Q: What surface of the target does the binder cover?

A: The target is a winged helix-turn-helix transcriptional regulator from a Candidatus Aenigmatarchaeota archaeon. The site spans a short loop, neighbouring strands and helices rich in charged residues.

Q: The target sequence is: MIVDKKEIILKILREHPDGLTIQEISKLGKMSRITATIYIHELLGEGKVVERKIGAYRLLYLKEKYLESVKEKEIIEKIKEKIK

The starting antibody Fv, with heavy (HC) and light (LC) chains each numbered sequentially, is: VH: EVQLVESGGGLVKPGGSLRLSCAASGFTLRNYYLHWVRQTPEKRLEWVATIRVRFDTTYFPDSVKGRFTISRDNAKNSLYLQMNSLRAEDTAVYYCARTPLGHFLEAFRGMDVWGQGTTVTVSS VL: DIVMTQTPLSLSVTPGQPASISCKSSQRVASFLDLSLLNWYLQKPGQSPQLLIYYASFRASGVPDRFSGSGSGTDFTLKISRVEAEDVGVYYCMQHSFNTRTFGGGTKVEIK

A model of the two together, with the target as the first chain:
């Protein structure tokens, strides 16, 4: 039976919509930082994961969770404009 | 109702230790960031500790790193701040506060509920 | 380490008049989706701090629309279009990144 490291990472990110660093992902996924980096780079290239810099840290998100945040921002901004 | 109530403050000599408690009601700690923020006698606010309760990930500023630890007891719905090697500059009112642990926009909304504070005095 | 500097240190305002508070950081405040990770808090006399503004410009729940925030990068402003008696207290800005948080020194607002 082959354990799919990419599916492990995707499950972890789905459960952490607020974002995680590569180090946190490697710890939660019980894999080395090098292994996590390889698969995260593949997932980034496949467009399933996004990375954003916040302060000194780079956070990784499931793309669908990231897009939910973009949509929420747009809704909130429209409500703010409507009140004015 | 959502509440945070701090306790355990008091007078302690430099080099001493003190443990603060924060009892939460009206919500489950697991789904939140929990913070300790202190207010000095000069009325400055200083962030002291954060825990992502679901994952036991903790963060501290350099000023308290190595001296303070943060923990929780899910059964008692309570947060704790263990303060060791206390110094005069640690004198403050200590607040606990929360931030929702949700999607990105909630996670960065800051501290939406604060406790009433507990006073710690470090003096010889 | 990022330093947050607020000006003025205090201000006295005639009721109904506007007030403006500046918050400047020594480094660019982190952002996500072009939203700066900057909060404003009000501590009324004898109370704990309460959240007023997040993402530099979004009002927290229950905050009157006379409060508005603006700015990006290193320069941020909180404005009160018409100061009322219940607005008395100390206002703090706070920047945060993923794992650190820094408050400004505070601005005391009084009614004259």
């Amino acid at each position: 039976m082959i354990v799919d490291k990419k599916e492990i990472i995707l499950k972890i990110l789905r459960e952490h919509p607020d974002g995680l660093t590569i180090q946190e992902i490697s710890k939660l996924g019980k894999m080395s930082r090098i292994t996590a980096t390889i698969y995260i780079h593949e997932l980034l290239g496949e467009g399933k994961v996004v990375e954003r810099k916040i302060g000194a840290y780079r956070l990784l998100y499931l793309k669908e969770k990231y897009l939910e945040s973009v949509k929420e921002k747009e809704i909130i901004e429209k409500i703010k404009e409507k009140i004015k | 109702e959502v509440q945070l109530v701090e306790s355990g403050g008091g007078l302690v000599k430099p080099g001493g230790s003190l443990r603060l408690s924060c009892a939460a009601s009206g919500f489950t700690l697991r789904n939140y960031y929990l913070h300790w923020v202190r207010q000095t006698p000069e009325k400055r606010l200083e962030w002291v500790a954060t825990i992502r309760v679901r994952f036991d990930t903790t963060y501290f500023p350099d000023s308290v790193k190595g001296r303070f630890t943060i923990s929780r007891d899910n059964a008692k719905n309570s947060l704790y701040l263990q303060m060791n090697s206390l110094r005069a500059e640690d004198t403050a009112v200590y607040y606990c506060a929360r931030t929702p642990l949700g999607h990105f926009l909630e996670a960065f909304r800051g501290m939406d509920v604060w406790g009433q504070g507990t006073t710690v005095t470090v003096s010889s | 380490d990022i330093v947050m500097t607020q000006t003025p240190l205090s201000l006295s305002v005639t009721p109904g008049q506007p007030a403006s508070i500046s918050c400047k950081s020594s480094q660019r405040v982190a952002s996500f989706l072009d939203l700066s990770l900057l909060n404003w808090y009000l501590q009324k006399p004898g109370q704990s701090p309460q959240l007023l503004i997040y993402y530099a410009s979004f009002r927290a729940s229950g905050v009157p629309d006379r409060f508005s925030g603006s700015g990006s990068g290193t320069d941020f402003t909180l404005k009160i279009s018409r100061v009322e008696a219940e607005d008395v207290g100390v206002y703090y800005c706070m920047q945060h990144s993923f794992n650190t948080r820094t408050f400004g020194g505070g601005t005391k607002v009084e009614i004259k």

How are its variants judged?

A: Every structure and outcome here comes from computation rather than experiment. Each variant is built on and compared with the current lead, initially the starting design.

Q: What happens with HC F to E at position 108 and LC F to D at position 32?

A: The start has no reliable pose, so its contacts are unknown. The modelled interface deteriorates, and the variant offers no dependable structure to explain why.

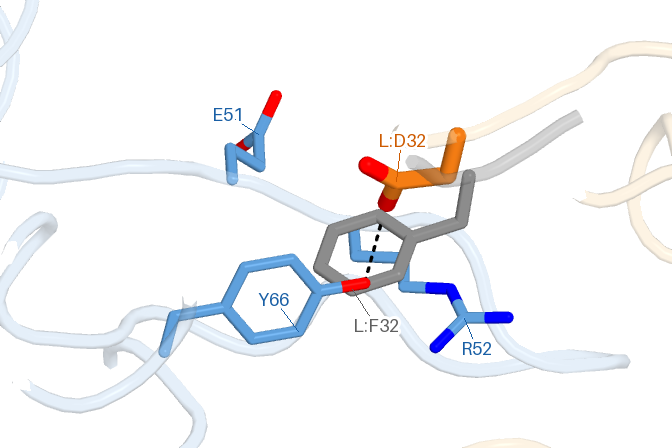
LC F to D at position 32 near target E51, R52 and Y66, with the old side chain overlaid in gray, the new orange and the target blue. Each close-up shows one of several predicted models, with close polar atoms joined by dashes; the description keeps to bonds found in a majority of the models.

Q: And HC L to A at position 101?

A: Again the modelled interface deteriorates. With both poses uncertain, the cause is unclear.

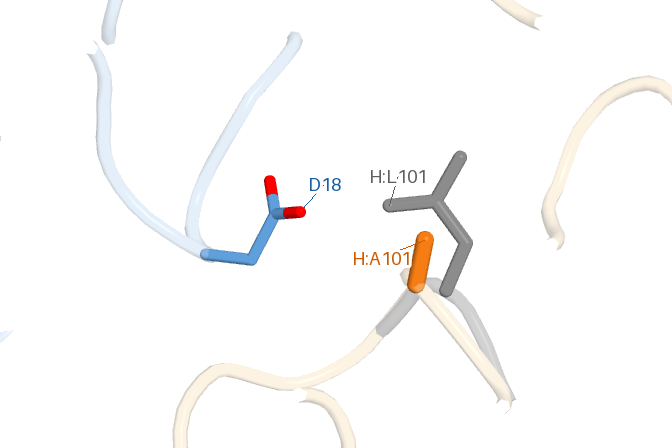
HC L to A at position 101, beside target D18.

Q: What about three LC mutations: A to Q at position 30, F to E at position 32 and L to Q at position 33?

A: Together they make the modelled interface deteriorate. The binder's placement stays unresolved, and no single mutation can be blamed.

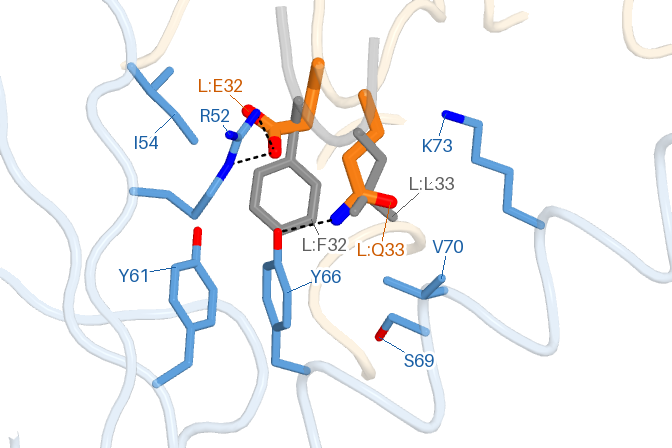
LC mutations at positions 32 and 33, with target I54, Y61, Y66 and K73.

Q: HC L to N at position 105?

A: The modelled interface deteriorates here too, with no trustworthy contacts to interpret. The start remains the current lead.

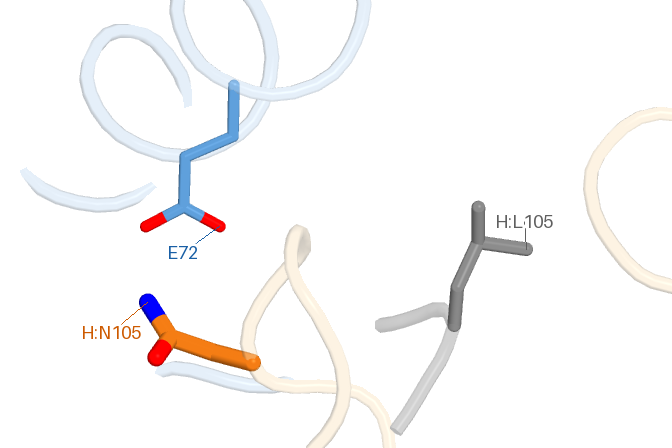
HC L to N at position 105, overlaid near target E72.

Q: How does HC F to I at position 55 fare?

A: The phenylalanine's partners are unknown. The modelled interface improves, making this the current lead. A defined pose emerges, with HC I55 against target H16, E24 and L28. A smaller, branched side chain probably fits that patch better than a ring.

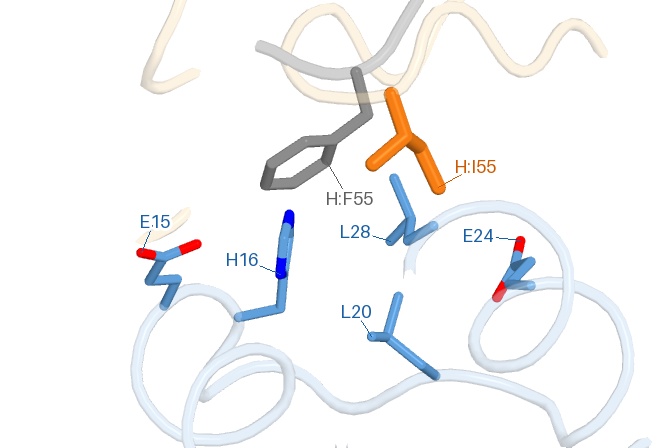
HC F to I at position 55, with target H16, E24 and L28.

Q: And HC L to D at position 101 with LC F to M at position 58?

A: The leucine rests on target D18, the phenylalanine on target I76. The modelled interface deteriorates sharply, and the pose becomes uncertain. Repulsion between the two aspartates is plausible, though neither mutation is isolated.

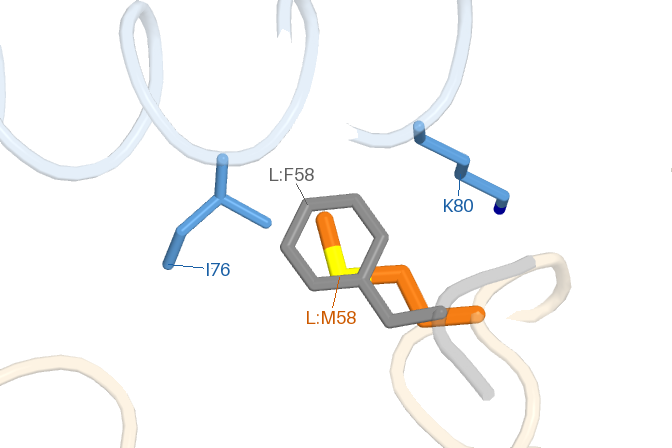
LC F to M at position 58, with target I76 and K80.

Q: What of HC F to L at position 104 with LC F to Q at position 58?

A: HC F104 grazes target S69, and LC F58 lies against target I76. The modelled interface holds about level, so the current lead stays. The leucine meets target Y61 and S69, while the glutamine only brushes target I76, E77 and K80, perhaps offsetting that gain.

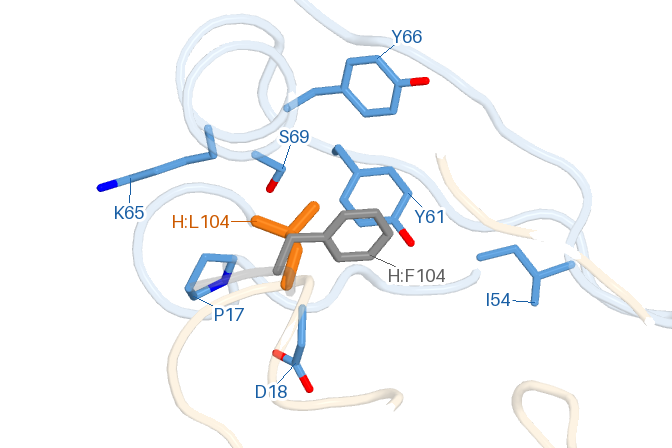
HC F to L at position 104, with target Y61 and S69.

Q: HC V to A at position 53, plus HC H to T at position 103?

A: The valine has no persistent contact, and the histidine just reaches target E72. The modelled interface improves, and both mutations carry forward. The alanine still has no steady partner, but the threonine hydrogen-bonds to target E72, as does HC T57 to target E24. These bonds may outweigh some lost packing and the approach of HC E106 to the like-charged target E72.

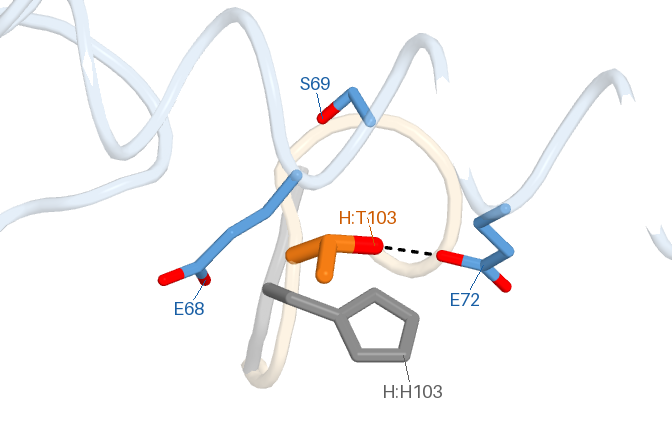
HC H to T at position 103, with target E68, S69 and E72.

Q: What about HC Y to K at position 33, HC F to P at position 104 and LC R to N at position 59?

A: The tyrosine packs and hydrogen-bonds with target D18. The phenylalanine now contacts target D18, I54 and Y61, its backbone bonding to S69, and the arginine skims target I83. The modelled interface improves greatly, and all three enter the current lead.

The proline nestles against target P17, Y61, K65 and S69, while the lysine hardly reaches target D18 and the asparagine has no lasting contact. LC contacts appear at target Y61, K80 and I83, though HC R109 loses its salt bridge to target E72. Proline may stiffen the loop favourably, but this variant cannot separate the three.

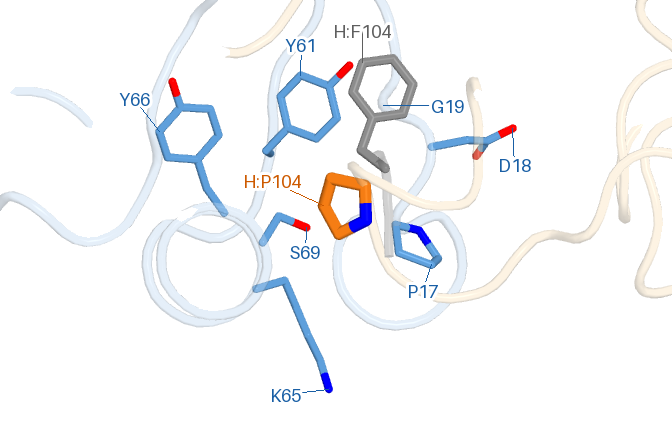
HC F to P at position 104, with target P17, Y61, K65 and S69.

Q: And HC K to Y at position 33 with HC L to A at position 101?

A: The lysine grazes target D18, and the leucine covers target P17 and D18. With this pair the modelled interface improves, so both are kept. Tyrosine regains its hydrogen bond to target D18, alanine still touches that residue, and HC R54 adds a salt bridge to it. Tyrosine is the likelier contributor, since the alanine alone sets the starting design back.

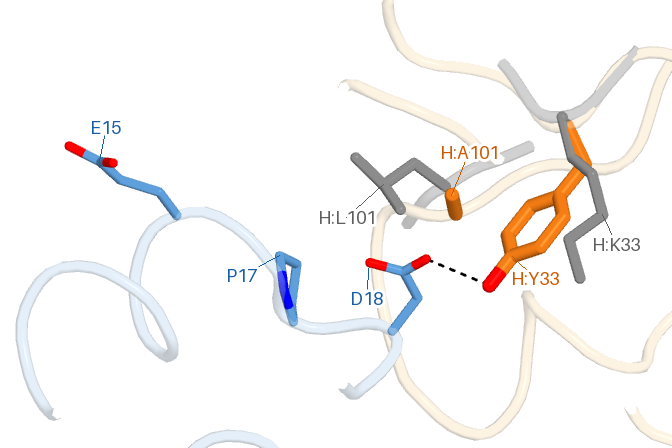
HC mutations at positions 33 and 101, with target E15, P17 and D18.

Q: HC P to V at position 104?

A: The proline sits against target P17, Y61, K65 and S69. Without it, the modelled interface deteriorates. Valine adds a backbone hydrogen bond to target S69 but loses P17, suggesting that proline's packing or rigidity matters more.

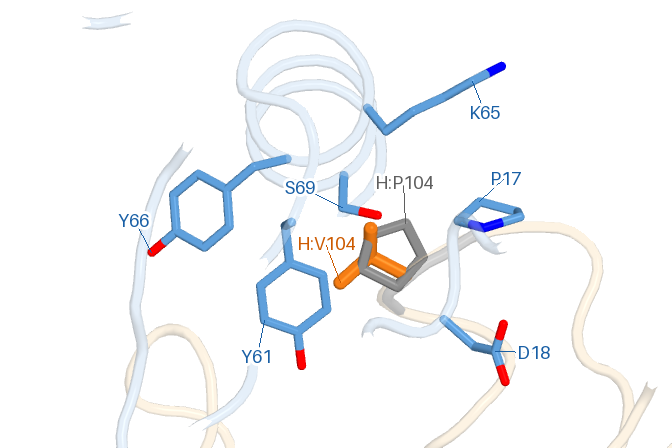
HC P to V at position 104, with target P17, Y61 and S69.

Q: How about HC P to F at position 104 with LC F to N at position 98?

A: The proline has those same partners, and LC F98 leans on target Y57 and L59. The modelled interface deteriorates markedly. HC F104 makes broad contact, including a backbone bond with target P17, but leaves K65 and S69. The asparagine only skims target I54 and Y57. Losing both loop rigidity and aromatic packing may explain the drop.

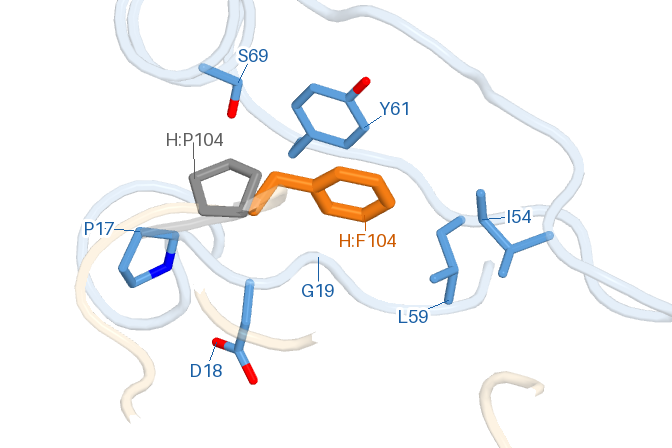
HC P to F at position 104, with target P17, D18, I54 and Y61.

Q: And HC P to N at position 104, HC L to Y at position 105 and LC A to S at position 30?

A: Beside the proline, the leucine contacts target S69, E72 and K73; the alanine brushes target G55. The modelled interface deteriorates. Yet asparagine hydrogen-bonds to target P17 and S69, tyrosine adds target I76, and serine bonds to the backbone of target G55. These gains do not explain the result, though losing proline might.

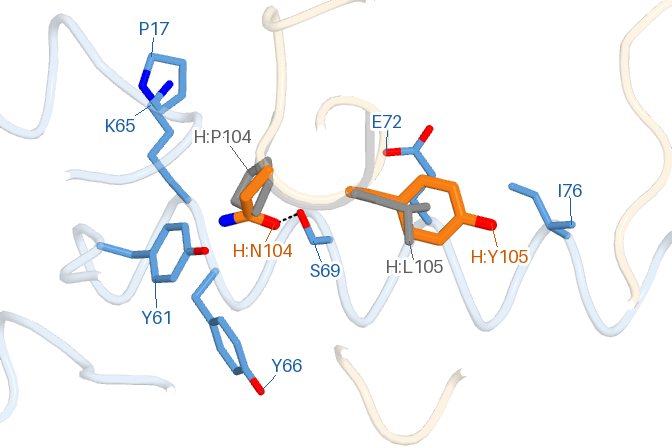
HC mutations at positions 104 and 105, with target P17, S69, E72 and I76.

Q: What follows from HC R to N at position 52 and LC L to Y at position 33?

A: The arginine forms salt bridges with target D18 and E24 and bonds to the G19 backbone. The leucine touches target Y66 and S69, its backbone bonding to K73. The modelled interface deteriorates severely, leaving no credible pose. Neutral asparagine cannot replace those salt bridges, and tyrosine may crowd the helix; either could be responsible.

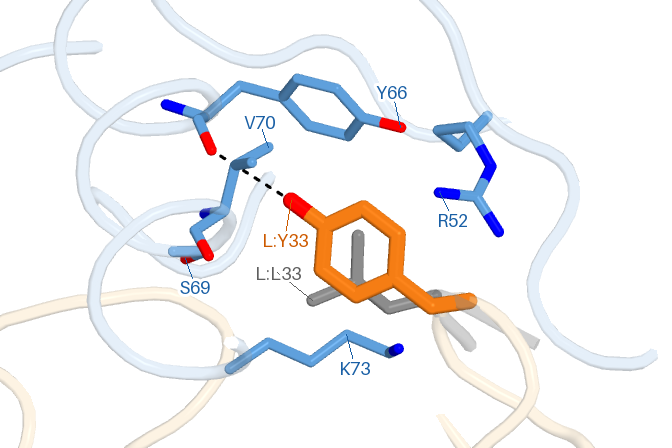
LC L to Y at position 33, with target Y66, S69 and K73.

Q: And, in the LC, L to F at position 35, F to L at position 58 and N to V at position 99?

A: LC L35 touches target K73, LC F58 spans target I76, E77 and K80, and LC N99 meets target Y57. Overall, the modelled interface deteriorates. The new phenylalanine adds target I76, valine keeps target Y57, and LC D34 gains a salt bridge to target K73. However, leucine misses target E77 and some HC packing disappears, which may tip the balance.

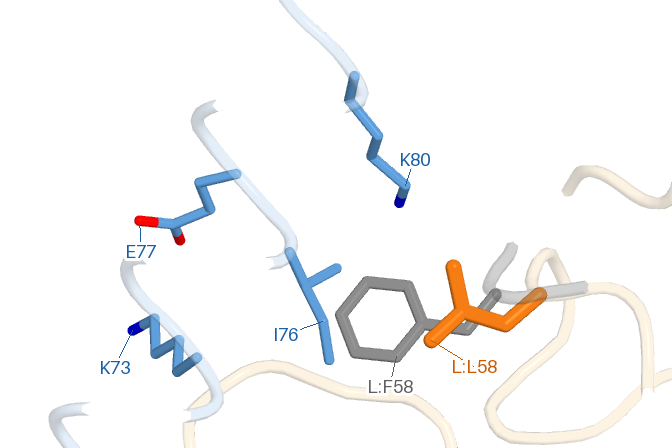
LC F to L at position 58, with target K73, I76, E77 and K80.

Q: Which design ranks highest?

A: The variant that restores HC Y33 and carries HC A53, I55, A101, T103 and P104 with LC N59. Its modelled interface improves greatly over the start and is confidently predicted. Its sequence is: VH: EVQLVESGGGLVKPGGSLRLSCAASGFTLRNYYLHWVRQTPEKRLEWVATIRARIDTTYFPDSVKGRFTISRDNAKNSLYLQMNSLRAEDTAVYYCARTPAGTPLEAFRGMDVWGQGTTVTVSS VL: DIVMTQTPLSLSVTPGQPASISCKSSQRVASFLDLSLLNWYLQKPGQSPQLLIYYASFNASGVPDRFSGSGSGTDFTLKISRVEAEDVGVYYCMQHSFNTRTFGGGTKVEIK

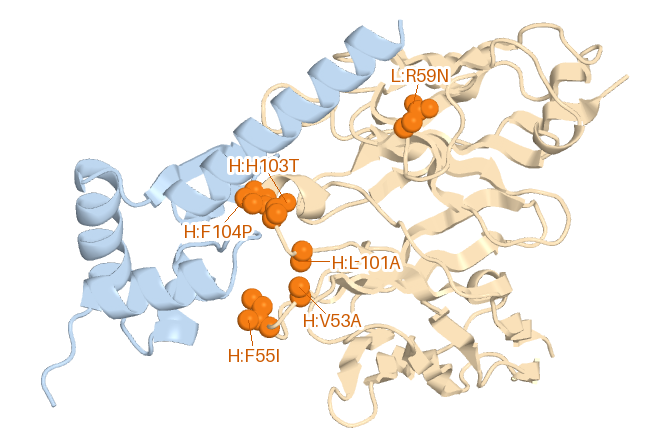
The whole complex, with the target pale blue, the binder pale orange and side chains differing from the start as orange spheres.

Q: What does this target want from a binder?

A: The predictions favour positive charge and hydrogen-bond donors around target D18 and E24, supplied by HC R52, R54, Y33 and T57. They prefer compact nonpolar side chains at two HC positions: isoleucine at 55 and proline at 104, the choices best supported by single mutations. Aromatic LC F32, F58 and F98 cover the target's strands and helices, alongside LC L33 and HC L105.

They disfavour replacing that proline. On the less certain evidence of combined mutations, they also argue against an acid at HC position 101, removing the charge of HC R52, enlarging LC L33 or trading the ring of LC F98 for a small polar group.